# Side-chain swaps in an antibody Fv against a halobacterial zinc finger protein

Target, the small CPxCG-related zinc finger protein from Halobacteria: MRSAPAPTDPDPVAEVACPECDAPVAVSVPDREAEPTVRPYVAAFGDHSVARCSAGHEFWVYYC

Starting Fv: VH: EVQLVQSGAEVKKPGASVKVSCKASGYTSTLFSIHWVRQAPGQGLEWIGFIKFKTGGTTYRRKFQGRVTMTADTSTSTVYMELSSLRSEDTAVYYCARNTDDRELKIYWGQGTLVTVSS VL: DVQVTQSPSSLSASVGDRVTITCRSSQSLLLSNNVNALSWYLHKPGKAPQLLIYEASRRVSGVPDRFSGSGSGTDFTLTISSLQPEDFATYYCQQSYRLPVTFGQGTKVEIK

The two are predicted to dock like this:
């Protein structure tokens, strides 16, 4: 009898505030220890992803 | 206001190592990365890599992999970049830099450290 | 890696001239939210680089409006509408689309 493979852990989630309106936004992070920072613009340095608040503001999430 | 102050100029022989420091002050959050960029005489800007200040996590440009080591000492608010097996083409001004903490789009730069590699 | 290439490598100009510098990327720098991850810097010997333009076309606060950026995708332009004495410097484009961060080879603007 073959056991089922263990499910992979879901990506952890952190809550950030929209830099334009402070609305809370849930974002996926690469690991539990990631502490994201946000900017309303693309910063010159760093690794990032894009997020959007409920009011439609788009912003960039950086994983420091 | 955030400031980055680098160590002074260095003169090294080929094959040696150099360790340049970058002391950060005026920050309110430890959630930042310090990037290193150099400029050799008559050449353009070249990104070397970065270190995450809080965790010590690093990413290096492939050409420097194996020769560069970045470390952070949070107790002294200082990051270090060590480049080993120096060659004459490593002669350059080395800068540390970081993104701003807030909505202002500025980059904080150190004043630069001249490293001269000569025989 | 994403490569960015500038043209020309150097130019000579007089105060008051209009100067145009181009930057071409090996792949599109257009992010999924229709923002271009391309910056322009001014660099003078003995000083740290100065950011002029981000997101291809947005001026950093305090940068004179004679500096403008344009373009999208793979082709970008920095324009200086009327060159001033303080503008003689080397200019770099820089992509922030993905790591590793890469700069153009630079364009040296010299006094004629």
């Amino acid at each position: 009898m073959r056991s089922a493979p263990a499910p992979t852990d879901p990506d952890p989630v952190a809550e950030v505030a929209c830099p334009e309106c402070d609305a809370p936004v849930a974002v996926s992070v690469p690991d539990r220890e990631a502490e994201p920072t946000v900017r309303p613009y693309v910063a010159a340095f760093g690794d990032h992803s894009v997020a959007r608040c409920s009011a439609g503001h788009e912003f960039w999430v950086y994983y420091c | 206001e955030v400031q980055l102050v680098q160590s002074g100029a260095e003169v090294k022989k080929p094959g040696a190592s150099v360790k340049v420091s970058c002391k950060a002050s005026g920050y309110t959050s430890t959630l930042f990365s310090i990037h290193w960029v150099r400029q050799a005489p008559g050449q353009g800007l070249e990104w070397i890599g970065f270190i995450k200040f809080k965790t010590g996590g690093t990413t290096y440009r492939r050409k420097f992999q194996g020769r560069v080591t970045m470390t952070a000492d949070t107790s002294t608010s200082t990051v270090y970049m060590e480049l080993s097996s120096l060659r004459s083409e490593d002669t350059a001004v080395y800068y540390c830099a970081r993104n701003t903490d807030d909505r202002e789009l500025k980059i904080y730069w150190g004043q630069g450290t001249l490293v001269t590699v000569s025989s | 890696d994403v490569q960015v290439t500038q043209s020309p490598s150097s130019l000579s100009a007089s105060v008051g001239d209009r100067v145009t510098i181009t930057c071409r990327s090996s792949q599109s720098l257009l992010l999924s939210n229709n923002v271009n991850a391309l910056s322009w810097y001014l660099h003078k010997p003995g000083k740290a680089p100065q950011l002029l333009i981000y997101e291809a076309s947005r001026r950093v606060s305090g940068v004179p409006d004679r500096f403008s950026g344009s373009g999208s995708g793979t082709d970008f332009t920095l324009t200086i509408s009327s060159l001033q004495p303080e503008d003689f410097a080397t200019y770099y484009c820089q992509q922030s689309y993905r790591l590793p961060v890469t700069f153009g080879q630079g364009t040296k603007v010299e006094i004629k």

The site centred on the target loop from P40 to H48. In the starting model, target F45 lay between the antibody's variable domains, against H:H35, H:N99, H:I107, H:W109 and L:V101, while target Y41 met CDR-H3, L:Y54 and L:E55. Target E20 and E35 formed salt bridges with H:R103 and H:K54, respectively.

The prefixes H: and L: mark the binder's heavy and light chains, each numbered sequentially; unprefixed residues belong to the target. All structures and binding effects described here were computed rather than measured. Each round modified the incumbent, the best design up to that point, and swaps were carried forward only where stated.

## Round 1: L:N33->D/L:S96->P

Relative to the incumbent, L:N33->D/L:S96->P was predicted to strongly disfavor complex formation. L:N33 in CDR-L1 had rested against target V50 and W60, and L:S96 in CDR-L3 against A44. The variant could not be placed reliably. Proline may have distorted CDR-L3, or the new charge may have suited its hydrophobic neighbours poorly.

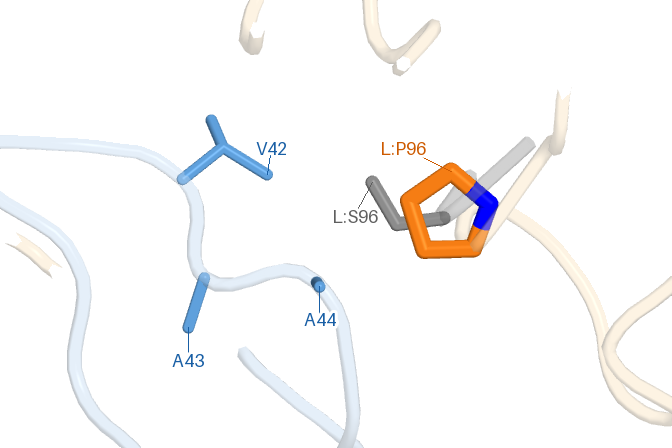
L:S96->P overlaid on the incumbent's pose near target V42, A43 and A44, with the old side chain gray, the new one orange and target residues blue. Only one of the repeated predictions is pictured each time, with dashes for its possible hydrogen bonds; the discussion ignores those that don't recur across predictions.

## Round 2: L:S96->Y

The L:S96->Y variant's affinity was estimated to be far lower than the incumbent's. Serine had fitted against target A44, and no dependable binding geometry emerged with tyrosine. The aromatic ring probably needed more room than this stretch of the target loop allowed.

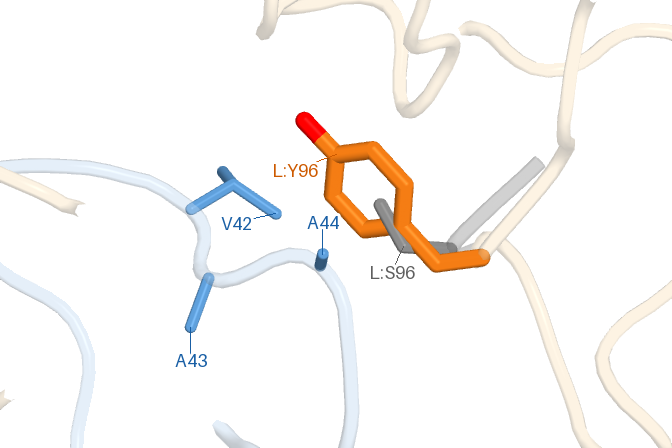
L:S96->Y overlaid on the incumbent's pose beside target V42, A43 and A44.

## Round 3: H:S33->T/H:A97->W

The prediction marked H:S33->T/H:A97->W as probably a much worse binder. H:S33 had only grazed target C64, as H:A97 had F45, and the new contacts were unresolved. Tryptophan could have crowded the space around F45, although its effect was not separated from that of threonine.

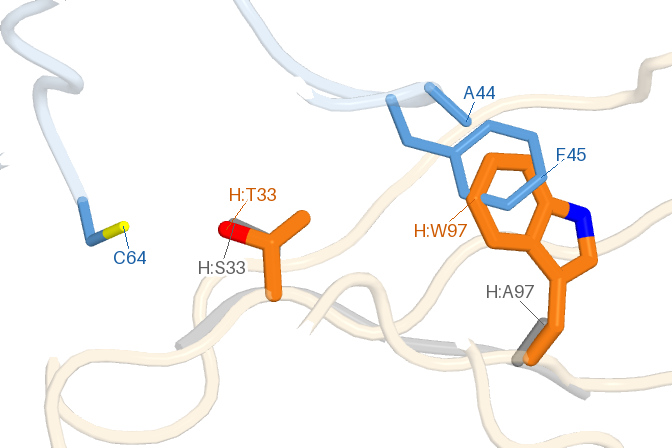
H:S33->T/H:A97->W superimposed on the incumbent's pose, with target A44, F45 and C64.

## Round 4: H:F32->M/H:N99->M

For H:F32->M/H:N99->M, the takeaway was that predicted binding deteriorated. H:F32 had made marginal contact with target C64, whereas H:N99 had lain against A43 and F45 and hydrogen-bonded to the F45 backbone. Methionine cannot reproduce that amide's bonding, a plausible cost, but the paired swap and an uncertain pose left the cause open.

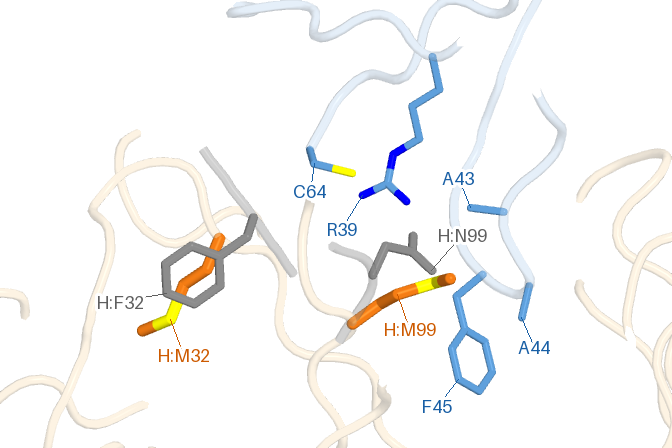
H:F32->M/H:N99->M with target R39, A43, A44, F45 and C64.

## Round 5: L:S96->N

L:S96->N registered essentially no change from the incumbent in computed binding. Asparagine kept serine's contact with target A44, reached F45, and hydrogen-bonded to the backbones of A43, A44 and G46. Its own backbone bonded to H48, and L:L31 gained contact with V42. The cost of burying a polar amide may have offset these additions. Serine was retained.

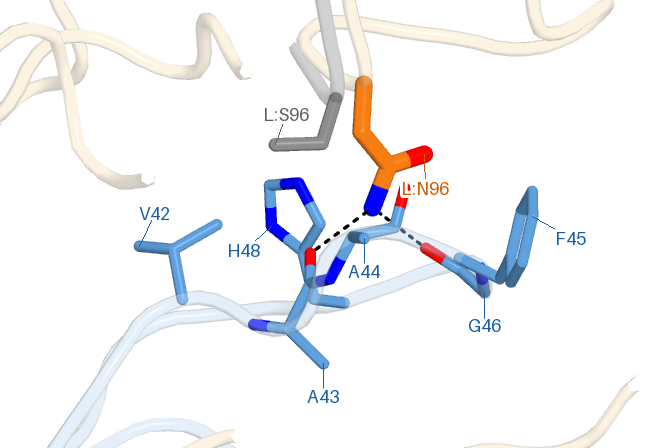
L:S96->N beside target V42 through G46 and H48.

## Round 6: H:L31->H/L:N33->R

Modelling of H:L31->H/L:N33->R indicated impaired binding. H:L31 had leaned on target E35 and T37, and L:N33 on V50 and W60; neither replacement could be located with confidence. Losing leucine's aliphatic surface or bringing a long cation to a hydrophobic patch could each have contributed.

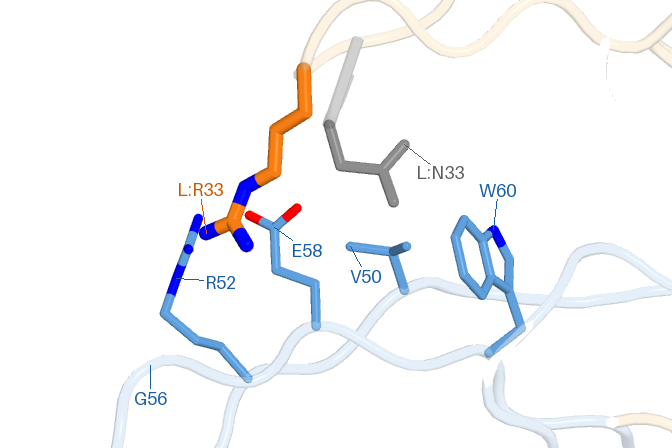
L:N33->R overlaid on the incumbent's pose near target V50, R52, E58 and W60.

## Round 7: H:L31->Y

Compared with the incumbent, H:L31->Y appeared in the model to disfavor complex formation severely. Leucine's contacts with target E35 and T37 gave way to a poorly defined complex. Because this swap stood alone, it suggested that a compact aliphatic group fitted that surface better than a long, rigid ring.

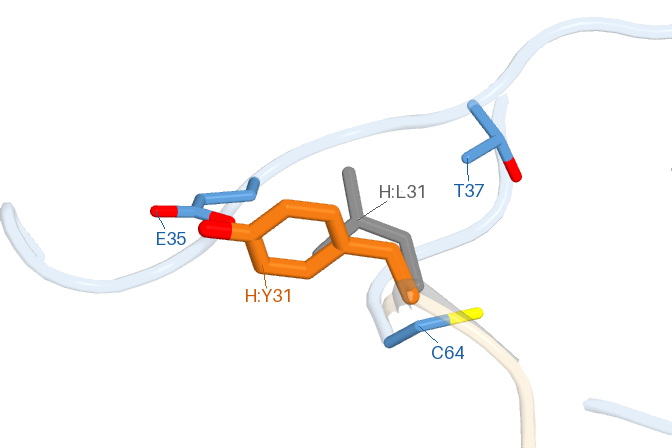
H:L31->Y superimposed on the incumbent's pose, with target E35, T37 and C64.

## Round 8: H:R103->Y/L:E55->Y

Estimated affinity for H:R103->Y/L:E55->Y fell far below the incumbent's. H:R103 had paired with target E20 and hydrogen-bonded to the P19 backbone. L:E55 had contacted Y41 and V42 and bonded to the V42 backbone. No reliable arrangement was found for the variant, and either tyrosine might have disrupted a polar anchor.

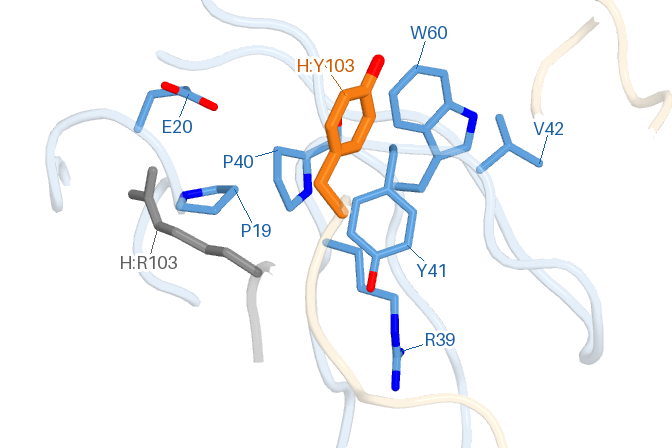
H:R103->Y overlaid on the incumbent's pose, with target residues including P19, E20 and Y41.

## Round 9: L:Y97->L

L:Y97->L was assessed computationally as a probable better binder and became the incumbent. Leucine, like tyrosine before it, only brushed target H48, so local contacts did not explain the gain. Elsewhere, H:N99 added a hydrogen bond to the A44 backbone, and H:L105 reached A43 and A44. The smaller residue may have let the target loop settle closer to CDR-H3.

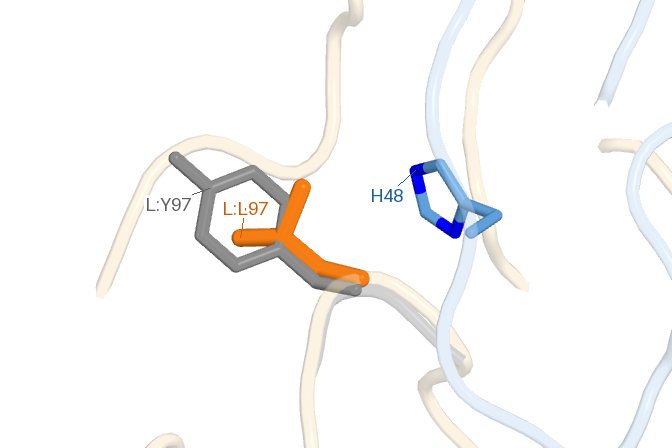
L:Y97->L next to target H48.

## Round 10: L:S96->Q/L:L99->H

The upshot of L:S96->Q/L:L99->H was a sharp deterioration in predicted binding. L:S96 had abutted target A44, and L:L99 had covered G46 and D47; the variant's pose was uncertain. Glutamine may have been too long for a space that accepted serine and asparagine, though histidine could also have been responsible.

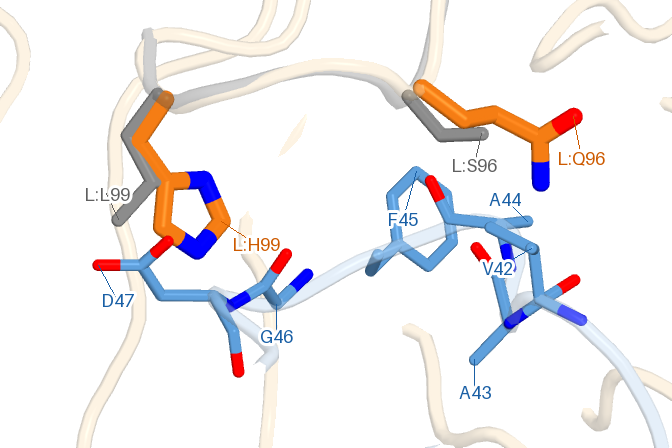
L:S96->Q/L:L99->H overlaid on the incumbent's pose along target V42 through D47.

## Round 11: H:L31->K/H:T100->I

H:L31->K/H:T100->I represented a large regression from the incumbent in modelled binding. H:L31 had touched target E35 and T37, while the H:T100 backbone had hydrogen-bonded to R39 and Y41. The new contacts could not be established. Lysine may have fitted poorly despite the nearby acidic E35, or isoleucine may have shifted the CDR-H3 backbone.

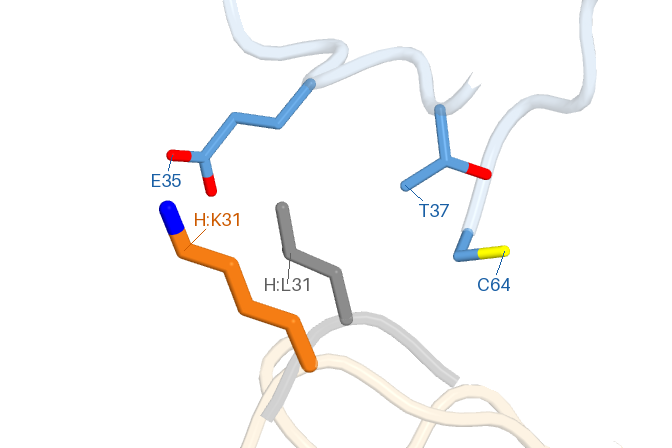
H:L31->K superimposed on the incumbent's pose near target E35, T37 and C64.

## Round 12: H:T100->E/H:R103->L

For H:T100->E/H:R103->L, the model reported greatly impaired binding. Without a trustworthy pose, the fate of the backbone bonds from H:T100 to target R39 and Y41 was unknown. Leucine could supply neither arginine's salt bridge to E20 nor its hydrogen bond to P19, a likely penalty to which the glutamate may have added.

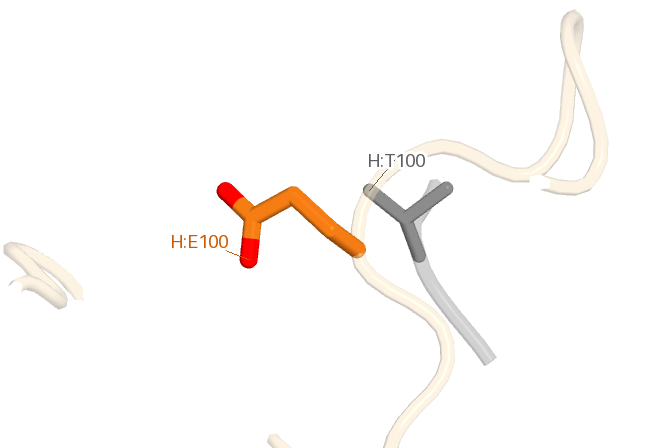
H:T100->E overlaid on the incumbent's pose, with no target residue near enough to be drawn.

## Round 13: H:R103->H

Against the incumbent, H:R103->H was expected to disfavor complex formation strongly. Arginine had engaged target E20 and the P19 backbone, whereas the histidine variant had no well-defined placement. Histidine is shorter and mostly uncharged at neutral pH. This isolated swap pointed to a need for arginine's reach and charge, consistent with rounds 8 and 12.

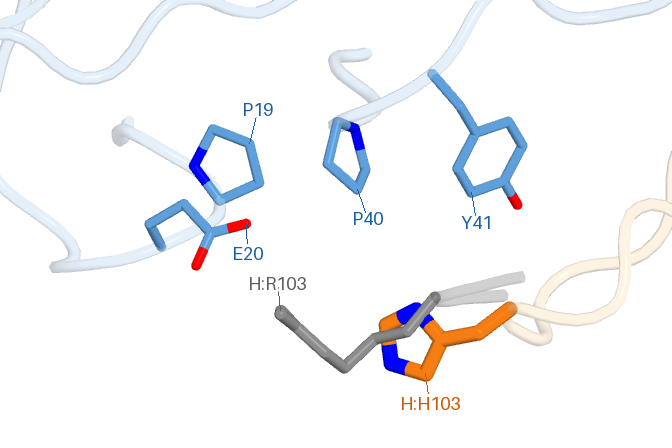
H:R103->H with target P19, E20, P40 and Y41.

## Round 14: L:R98->K/L:L99->S

The L:R98->K/L:L99->S variant's affinity was estimated to exceed the incumbent's, and both swaps were carried forward. L:R98 had lacked a consistent target contact, and lysine only skimmed D47. L:L99 had rested on G46 and D47, whereas serine hydrogen-bonded to D47 through both side chain and backbone. A small hydroxyl plausibly suited this carboxylate better than a hydrocarbon did, although neither swap was tested alone. H:N99 meanwhile lost its bond to the A44 backbone.

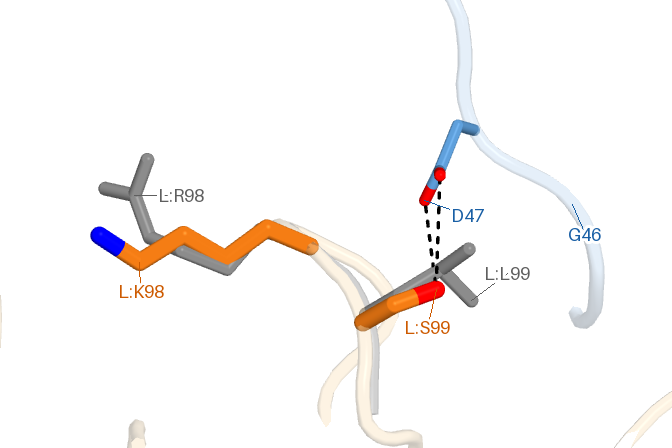
L:R98->K/L:L99->S beside target G46 and D47.

## Round 15: H:D102->W

H:D102->W was probably a far worse binder, according to the prediction. Aspartate had bonded to target Y41 through its backbone, and the variant could not be positioned with any certainty. Tryptophan retains those backbone atoms, so its bulk or the lost charge may have acted by altering the loop's conformation.

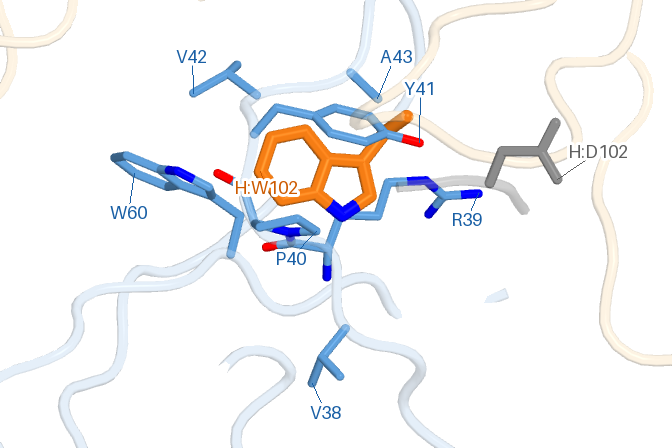
H:D102->W overlaid on the incumbent's pose near target V38 through A43 and W60.

## Round 16: H:L105->S/L:V101->M

The conclusion for H:L105->S/L:V101->M was that predicted binding improved, and the pair was kept. H:L105 had contacted target Y41, A43 and A44, of which serine retained only Y41. Methionine lay against F45, as valine had, while H:N99 no longer packed against that residue. The longer, flexible methionine may have fitted around F45 better, or serine may have eased crowding, but the contacts alone did not account for the gain.

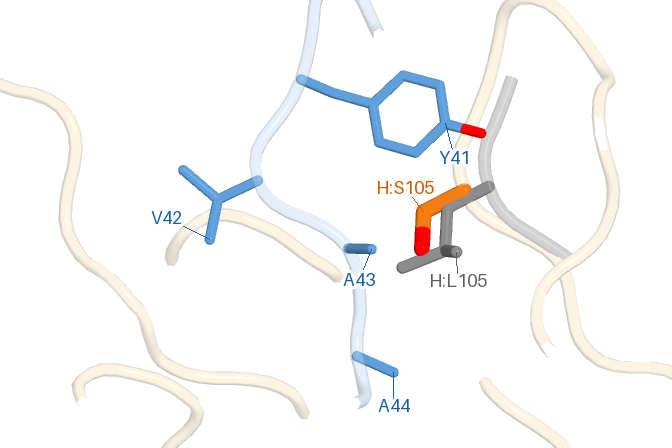
H:L105->S beside target Y41, V42, A43 and A44.

## The resulting design

The best design combined L:Y97->L, L:R98->K/L:L99->S and H:L105->S/L:V101->M. Its predicted binding was far better than that of the starting Fv, and its interface was modelled with moderate confidence.

Final Fv: VH: EVQLVQSGAEVKKPGASVKVSCKASGYTSTLFSIHWVRQAPGQGLEWIGFIKFKTGGTTYRRKFQGRVTMTADTSTSTVYMELSSLRSEDTAVYYCARNTDDRESKIYWGQGTLVTVSS VL: DVQVTQSPSSLSASVGDRVTITCRSSQSLLLSNNVNALSWYLHKPGKAPQLLIYEASRRVSGVPDRFSGSGSGTDFTLTISSLQPEDFATYYCQQSLKSPMTFGQGTKVEIK

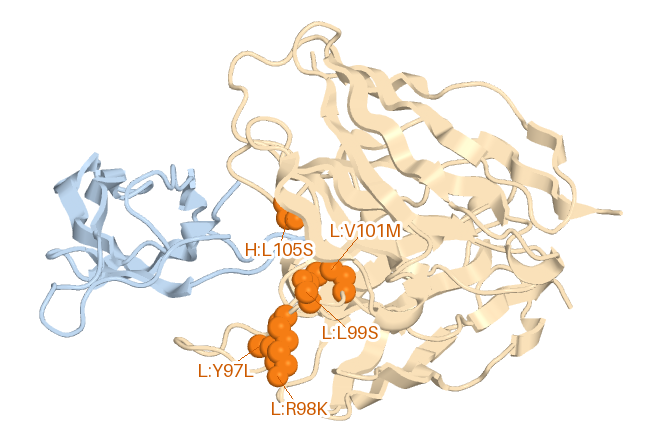
The whole final complex, with the target pale blue, the binder pale orange and side chains that differ from the start as orange spheres.

## What the predictions favored

The predictions favored a largely hydrophobic enclosure for target F45, built from H:H35, H:V37, H:W47, H:I107, H:W109 and L:M101. Around it, the polar side chains of H:N99, L:E55, L:Q94 and L:S96 bonded to the backbone of target V42 through F45. The CDR-H3 backbone at H:T100, H:D102 and H:E104 held R39 and Y41, with H:S105 and L:Y54 also against Y41.

Single swaps supported a long cation at H:R103, facing E20, and leucine over tyrosine at both H:L31 and L:L97. They also supported a small polar residue at L:S96, where asparagine's extra hydrogen bonds brought no predicted advantage. Hydrogen bonding from L:S99 to D47 was favored together with L:K98, as was the small H:S105 together with L:M101. Salt bridges from H:K54 to E35 and from H:D101 to R39 added further charge complementarity, though neither position was varied.

The clearest things to avoid were bulky aromatics at H:L31, L:S96 and H:D102, and loss of arginine at H:R103. Replacements at L:N33, L:E55, H:A97, H:N99 and H:T100 were disfavored only in pairs, so the case for preserving each of them was less certain.